The target is the type I-B CRISPR-associated protein Cas5 from Clostridia.

Target sequence: MYNIDRLILFDIKGPMAHFRKYYTNSSSLSYAFPPRTAIMGIIAGMLGYERDSYYDLLSSKNCHIGISIINSIRSIYKTVNYISVISKNDVNGINGHTQIPLEIIVPNDLKINNLCYRIYFWHQNKEVMDDIEKRLAEKDFVYPIYLGLTEFIANVSNYHVFNKGEIREKTSKDYVKISSVCNLDNVEEFGLSFKTENTNLQYVKEIMPLDFTKERESMISAYFLYEKNQGFQNIKLKSPYIELEYKGNIENITFMEA

Starting nanobody, numbered sequentially along the chain: QVQLAETGGGLVQPGGARTLSCAASESVSSLEEMGWYRQAPGKPRELVAEIKRDGDATYGDSLKGRFTISRDNAANTVNLQMNNLAPEDTALYYCNAIHESRGKLTKYWGQGTQVTVSS

Predicted structure:
Amino acid sequence: MYNIDRLILFDIKGPMAHFRKYYTNSSSLSYAFPPRTAIMGIIAGMLGYERDSYYDLLSSKNCHIGISIINSIRSIYKTVNYISVISKNDVNGINGHTQIPLEIIVPNDLKINNLCYRIYFWHQNKEVMDDIEKRLAEKDFVYPIYLGLTEFIANVSNYHVFNKGEIREKTSKDYVKISSVCNLDNVEEFGLSFKTENTNLQYVKEIMPLDFTKERESMISAYFLYEKNQGFQNIKLKSPYIELEYKGNIENITFMEA
Amino acid sequence: QVQLAETGGGLVQPGGARTLSCAASESVSSLEEMGWYRQAPGKPRELVAEIKRDGDATYGDSLKGRFTISRDNAANTVNLQMNNLAPEDTALYYCNAIHESRGKLTKYWGQGTQVTVSS
């Protein structure tokens, strides 16, 4: 049971993204959306927290983060040249450029110019909640926001605060339409529905960083389930979900934490 | 656009019973869920009961098993049977529904029907 009396929603938008997959030795592959650890970095940047100072503060122990993929996404691959300096002989200008394909996340719909990731945020410390609300309301962020690489500048929009009367914790034994990315630990075995009339659902399972360890050298990971085409999942849950009333509509979400 | 119409309100003696009905402009079996909320003067709106498309029902914590929600497909209504009514059950009772279209969920409300429990 969540004890949430206030929840913050905001959208981050941009034409392209690259969220480097942590476990690869090259930067060629991208997650489809920012992992929780990247969202922690975005929030820390808004608030002006120093690098390495926020890993515990914004950890799963102290806050909840949810994310929805609002606009359908796809990948493109763009060749990027690297200059490789491996030995002293390489510094003599004999280096070849190393070309690698870089996976770039872009909107799938030709009529839509921007990716749009909707972030839901709650922190147990009310001062953190007050600070981020003020900064979102005034658009007064300490550091710029990026969709992964610093070339991919993001804009923040669509700020909203849900109060206790607009937030309901619900359970269901049946399929629920969920707009957010789900931690797979919260999804029932065999709990995916592919039977939706006139709807093409494309489910993806991905292992992604969730939290940083105390030593800051490694990450705790989890499996996540998302849908990349229609913007919702039709799934059975082991755990409660959050019903939000927003602009006359219902958004059902789960947080990225188990 | 879903239209909802509540009937069945009125004055009831303590210990009495009453059935509220909510007629919908769409088939009640096609809606993601329907439910009943209530609001007493000066108090926040609270959940009374809700029923999902598959018939699974959820009830508000304070009802002590006195209320039953059901769907009547033949009459195209969602009904709230209220038993053993007490003065604290006096409120304006609202029907609501959640309609889904292409993954978008929209909540609709009726105008409400008054239930008053007094000696």

All structures and effects on binding described here come from prediction, not from measurements at the bench.

The first mutant changes the nanobody's arginine 53 to tyrosine, aspartate 54 to serine and lysine 107 to arginine. In CDR2, Arg53 and Asp54 sit near like charges, target Lys177 and Asp174 respectively, while Lys107 in CDR3 rests against target Ile250. The mutant is predicted to bind more tightly and becomes the working design. In a shifted pose, Tyr53 grazes the target, Ser54 hydrogen-bonds to Asp174, and Arg107 adds a salt bridge to target Glu243, despite nearing Arg168 and Lys170. Relief of the original repulsions probably helps, though no mutation is isolated.

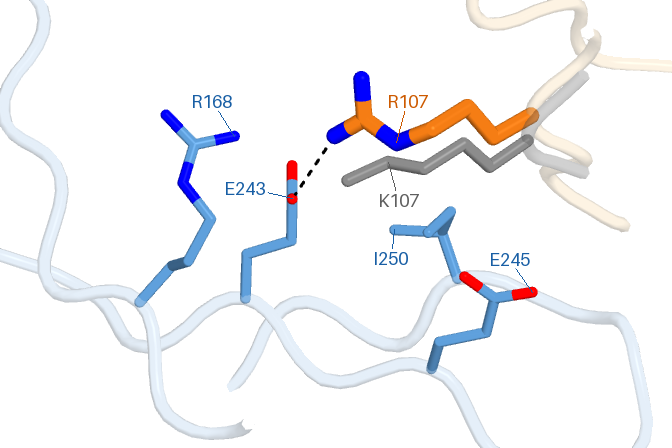
Lysine 107 to arginine, with the old side chain gray, the new one orange, and target Arg168, Glu243, Glu245 and Ile250 blue. Here and below, any dashes link polar atoms that lie close in one sampled model; only those that persist from model to model count as bonds in the text.

Next come aspartate 56 to glutamate and glutamate 100 to phenylalanine. Asp56 only brushes the target's Ser172–Asp174 loop, and Glu100 in CDR3 lies against target Lys177. The modelled interaction gets much stronger, and both mutations join the working design. Glu56 hydrogen-bonds to Ser172 and the Lys173 backbone, while Phe100 spans target Lys177, Glu197 and Phe232. Longer reach and broader nonpolar contact could each contribute.

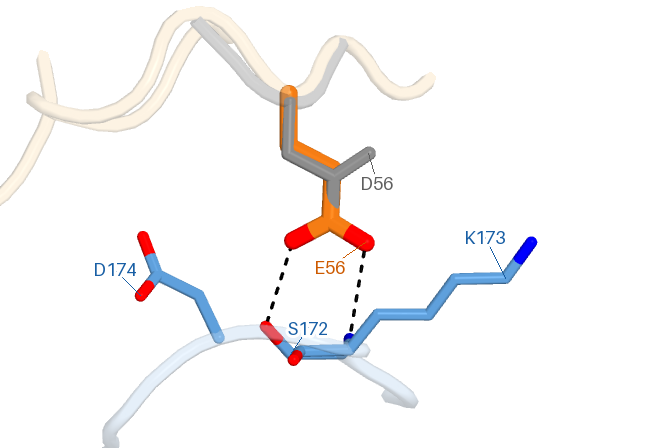
Aspartate 56 to glutamate, beside target Ser172, Lys173 and Asp174.

The third mutant combines glutamate 33 to aspartate, serine 54 to glycine and arginine 107 to tyrosine. Glu33 in CDR1 forms a salt bridge with target Lys170, Ser54 bonds to target Asp174, and Arg107 pairs with target Glu243. This combination is expected to reduce affinity sharply. No reliable binding geometry emerges, perhaps because several polar contacts are disturbed at once.

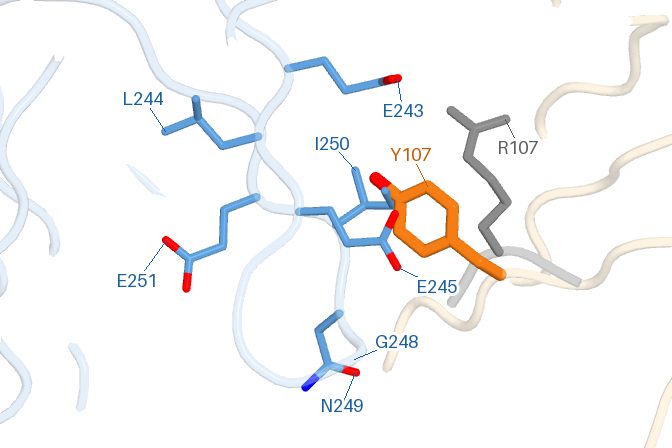
Arginine 107 to tyrosine, overlaid on the earlier pose near target Glu243, Glu245 and Ile250.

Glutamate 50 to glutamine is then tried with serine 54 to histidine and threonine 106 to tyrosine. Glu50 bridges target Arg168 and Lys170, Ser54 holds target Asp174, and Thr106 skims target Gly248 and Asn249. In silico, the mutant underperforms badly. Its placement is uncertain, so lost charge and added bulk cannot be told apart.

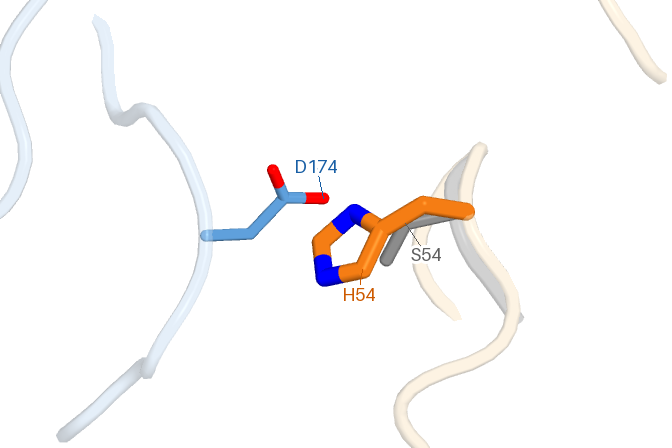
Serine 54 to histidine, overlaid on the earlier pose beside target Asp174.

Another mutant carries glutamate 33 to glutamine, glycine 103 to methionine and arginine 107 to tyrosine. Glu33 and Arg107 make their salt bridges to target Lys170 and Glu243, and Gly103 lies at the edge of target Phe232. Predicted binding is far weaker, with no dependable arrangement of the complex. Neither bridge can survive these mutations, which is a plausible cause.

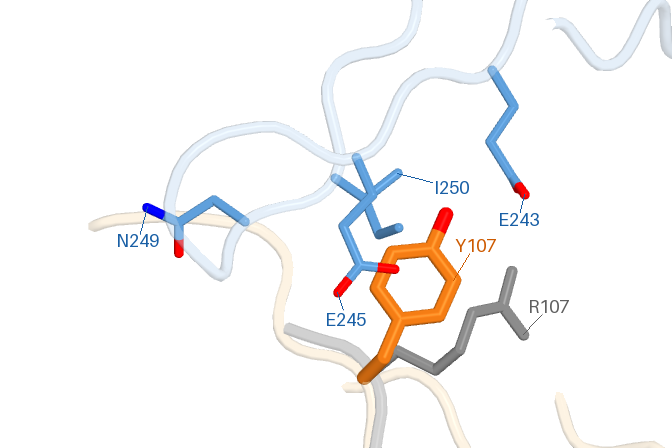
Arginine 107 to tyrosine, overlaid on the earlier pose among target Glu243, Glu245, Asn249 and Ile250.

Isoleucine 98 to glycine alters a CDR3 residue that has only glancing contact with target Glu243 and Ile250. The modelled interaction gets much weaker. Gly98 makes no lasting contact, and although nanobody Thr106 gains a hydrogen bond, Leu105 leaves target Lys177 and Lys52 leaves target Ser172. Ile98 may support the loop's shape, which a flexible glycine would do poorly.

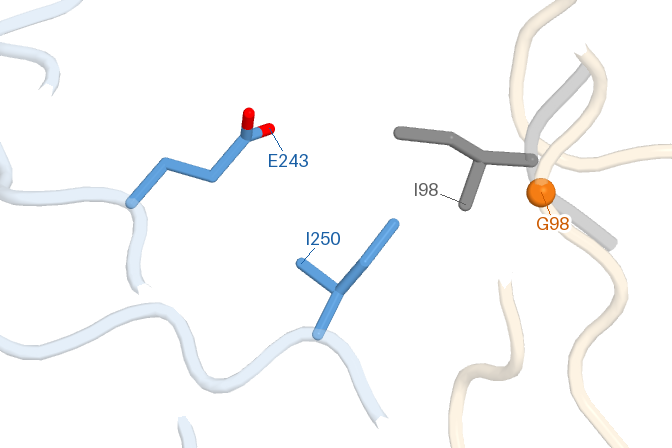
Isoleucine 98 to glycine, near target Glu243 and Ile250.

The seventh mutant has phenylalanine 100 to valine, leucine 105 to phenylalanine and arginine 107 to glycine. Phe100 covers target Lys177, Glu197 and Phe232; Leu105 touches target Lys177 and Ile250, bonding to the latter backbone to backbone; Arg107 pairs with target Glu243. It is predicted to bind far more weakly. The model cannot place it with confidence, possibly because so much of the CDR3 contact surface changes.

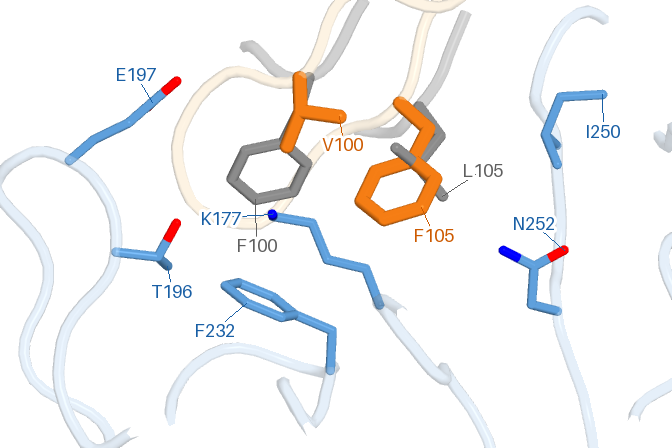
Leucine 105 to phenylalanine and phenylalanine 100 to valine, overlaid on the earlier pose near target Lys177, Glu197, Phe232 and Ile250.

Glutamate 33 to arginine follows, with glutamate 56 to histidine and isoleucine 98 to leucine. The glutamates engage target Lys170 and the Ser172 loop respectively, while Ile98 grazes target Ile250. A large loss of affinity is expected. There is no trustworthy structure to inspect, but Arg33 would put a positive charge opposite Lys170.

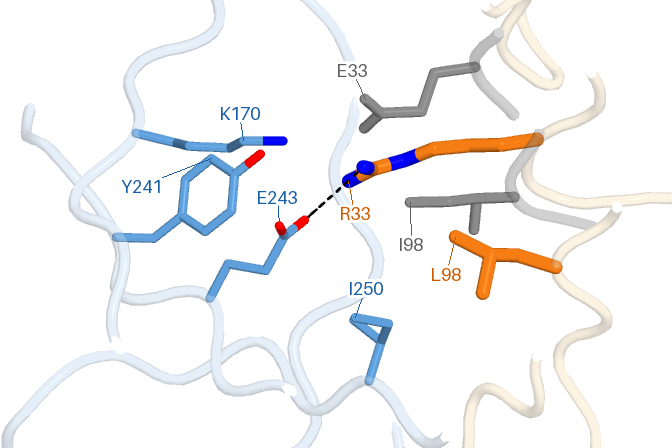
Glutamate 33 to arginine and isoleucine 98 to leucine, with target Lys170, Tyr241, Glu243 and Ile250.

Isoleucine 98 to leucine is next paired with leucine 105 to valine. Both original residues meet target Ile250, Ile98 only lightly, and Leu105 also reaches target Lys177. The pair underperforms by a wide margin in silico. Yet Leu98 settles against Ile250 and Val105 keeps the same partners and backbone bond, so the contacts do not explain the loss.

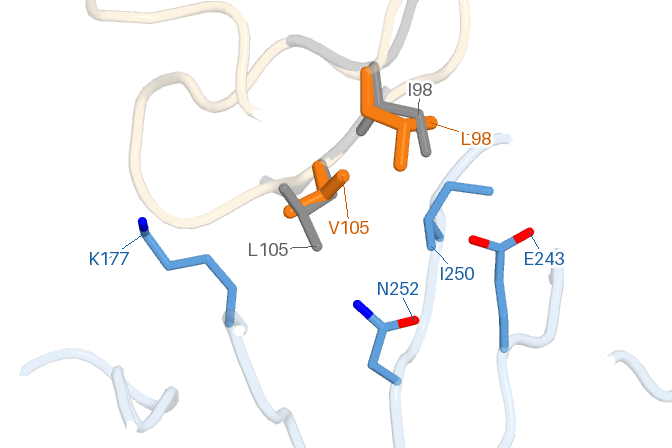
Leucine 105 to valine and isoleucine 98 to leucine, with target Lys177, Glu243, Ile250 and Asn252.

Glutamate 56 to threonine replaces the residue that hydrogen-bonds to target Ser172 and the Lys173 backbone. The modelled interaction weakens. Thr56 merely brushes target Asp174. Like the original aspartate, it appears too short to make those bonds.

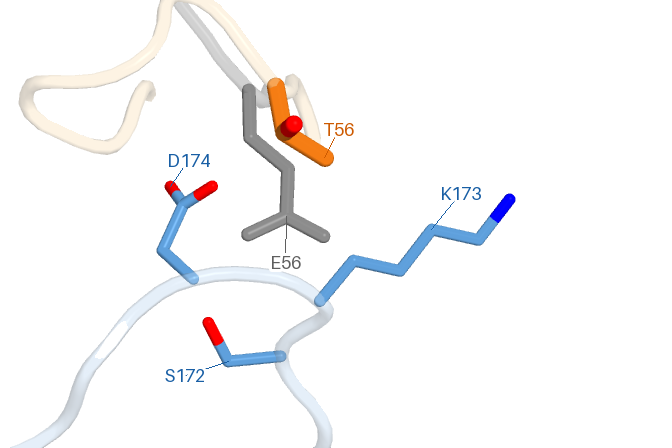
Glutamate 56 to threonine, beside target Ser172, Lys173 and Asp174.

The eleventh mutant brings together glutamate 50 to glycine, serine 54 to glycine and isoleucine 98 to valine. The original residues respectively bridge target Arg168 and Lys170, bond to target Asp174 and skim target Ile250. It is predicted to bind more weakly. Gly54 still bonds to Asp174 through its backbone and Val98 contacts Ile250, but Gly50 loses both salt bridges, a likely cost. The complex still forms without that charge, so neutralizing Glu50 may not fully explain the fourth mutant's larger drop.

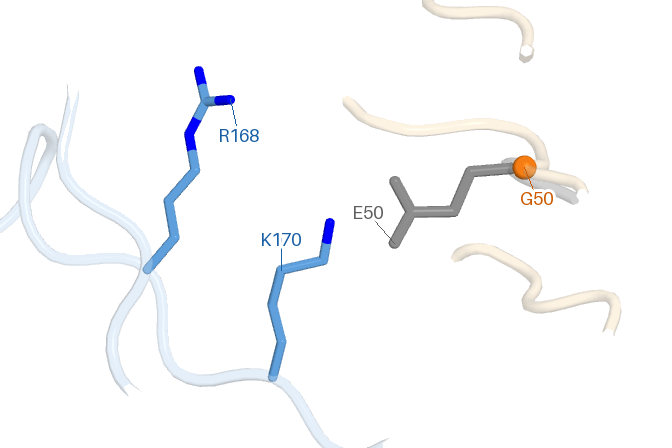
Glutamate 50 to glycine, opposite target Arg168 and Lys170.

Lysine 52 to arginine concerns a CDR2 residue lying against target Ser172 and near the like-charged Lys170. This mutation is expected to enhance affinity, and it enters the working design. Arg52 forms a salt bridge with target Asp174 and hydrogen-bonds to Ser172 and the Tyr175 backbone, which the nanobody's Tyr53 now also engages. The broad guanidinium group seems to suit this loop because it can serve several acceptors at once.

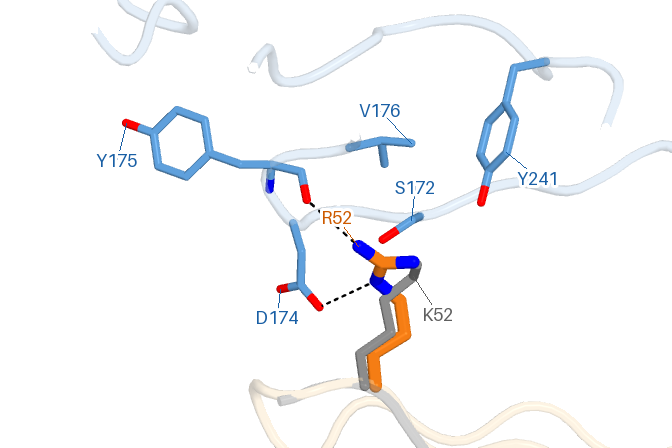
Lysine 52 to arginine, among target Ser172, Asp174, Tyr175, Val176 and Tyr241.

Leucine 105 to phenylalanine is now tested alone, at the position touching target Lys177 and Ile250. Predicted affinity falls. Phe105 keeps both partners and the backbone bond, while nanobody Ile98 and Arg107 gain contacts and Tyr53 slips off target Asp174. These shifts give no clear cause, though the site may fit leucine's shape best.

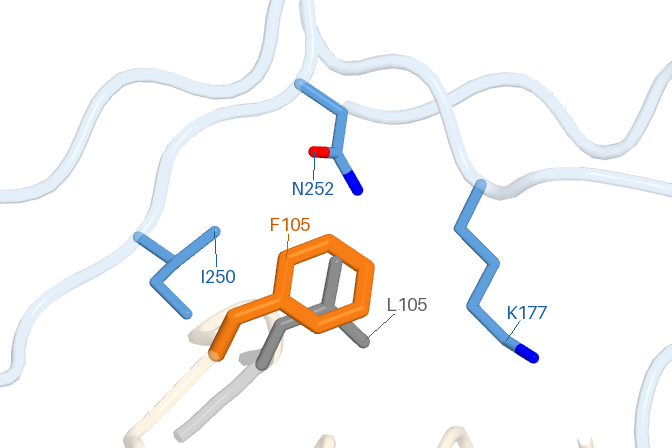
Leucine 105 to phenylalanine, with target Lys177, Ile250 and Asn252.

The next mutant takes arginine 52 to glutamate, tyrosine 53 to arginine and phenylalanine 100 to glutamate. Arg52 and Tyr53 hold target Asp174 and the Tyr175 backbone, and Phe100 spans target Lys177, Glu197 and Phe232. The modelled interaction becomes far weaker. Glu52 keeps a bond to target Ser172 but faces the acidic Asp174, Arg53 pairs with Glu197 but sits near Lys177, and Glu100 loses the Glu197 contact. The like-charge pairings probably contribute to the drop.

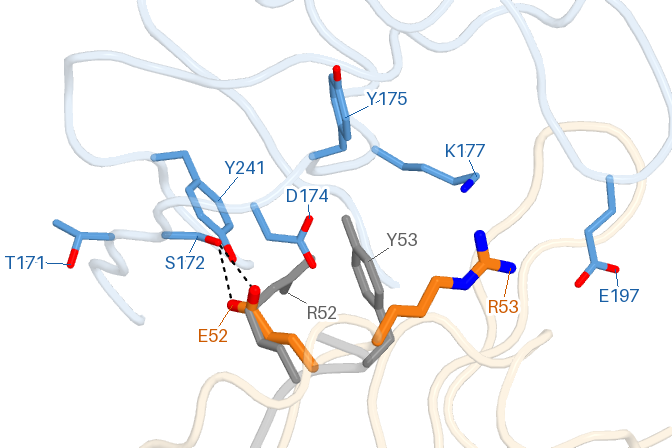
Arginine 52 to glutamate and tyrosine 53 to arginine, with target Ser172, Asp174, Tyr175, Lys177 and Glu197.

Glutamate 56 to arginine, isoleucine 98 to arginine and phenylalanine 100 to glutamate are then combined. Glu56 bonds to the target's Ser172 loop, Ile98 lies at the fringe of target Ile250, and Phe100 covers the patch around target Phe232. The mutant strongly underperforms in silico. Its position is unresolved, and putting charges in place of two hydrophobic CDR3 residues may be part of the reason.

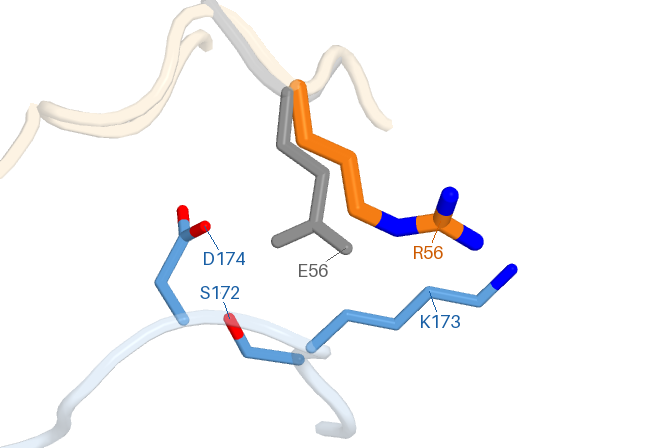
Glutamate 56 to arginine, overlaid on the earlier pose beside target Ser172, Lys173 and Asp174.

Tyrosine 53 to tryptophan comes with leucine 105 to isoleucine. Tyr53 touches target Asp174 and bonds to the Tyr175 backbone, while Leu105 contacts target Lys177 and Ile250. Together the mutations are expected to reduce affinity greatly. No convincing complex results; the missing hydroxyl, the larger ring or the altered branching could be responsible.

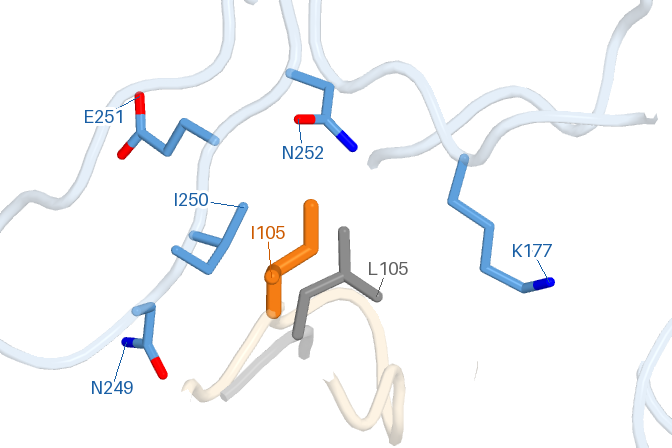
Leucine 105 to isoleucine, overlaid on the earlier pose near target Lys177, Ile250 and Asn252.

Arginine 52 to leucine is tried with glycine 103 to serine and arginine 107 to glutamate. The arginines pair with target Asp174 and Glu243 respectively, and Gly103 just reaches target Phe232. This mutant is predicted to bind much more weakly. The model finds no secure placement, plausibly because both salt bridges go and Glu107 would face another acid.

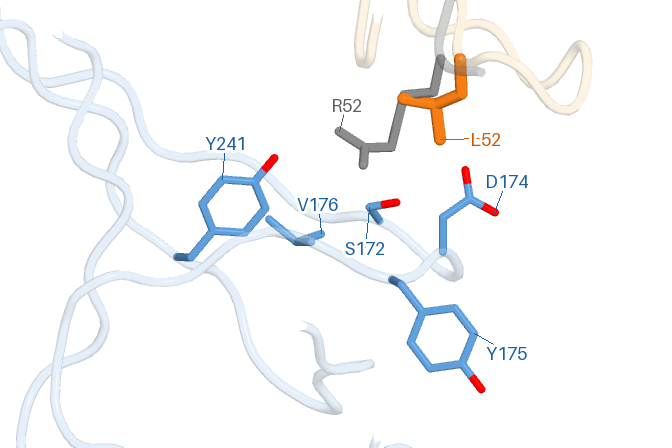
Arginine 52 to leucine, overlaid on the earlier pose among target Ser172, Asp174, Tyr175 and Tyr241.

The best design overall is the twelfth mutant, which carries Arg52, Tyr53, Ser54, Glu56, Phe100 and Arg107. Its interface is modelled with confidence, and it is predicted to bind far more tightly than the starting nanobody.

Final sequence: QVQLAETGGGLVQPGGARTLSCAASESVSSLEEMGWYRQAPGKPRELVAEIRYSGEATYGDSLKGRFTISRDNAANTVNLQMNNLAPEDTALYYCNAIHFSRGKLTRYWGQGTQVTVSS

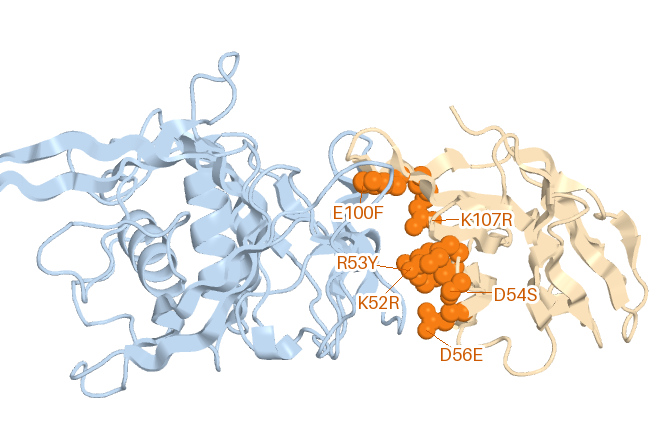
The final complex, with the target pale blue, the nanobody pale orange and the side chains that differ from the start as orange spheres.

Against the target's Ser172–Tyr175 loop, the predictions favor a hydrogen-bonding CDR2, with arginine at 52, tyrosine at 53, a small neutral serine at 54 and the reach of glutamate at 56. Single mutations support the choices at 52 and 56, while the others rest on combinations. The target's basic residues are met by nanobody Glu32 at Lys177, Glu33 at Lys170 and Glu50 at Arg168 and Lys170, with framework Tyr37 also bonding to Arg168.

In CDR3, the predictions favor phenylalanine at 100 near target Phe232, leucine at 105 against target Lys177 and Ile250, arginine at 107 opposite target Glu243, and isoleucine at 98 despite its sparse contacts. They argue against removing or reversing the paired charges, shortening residue 56 or putting glycine at 98. Even conservative hydrophobic swaps at 105 deserve caution, since predicted affinity can fall while that residue keeps all its partners.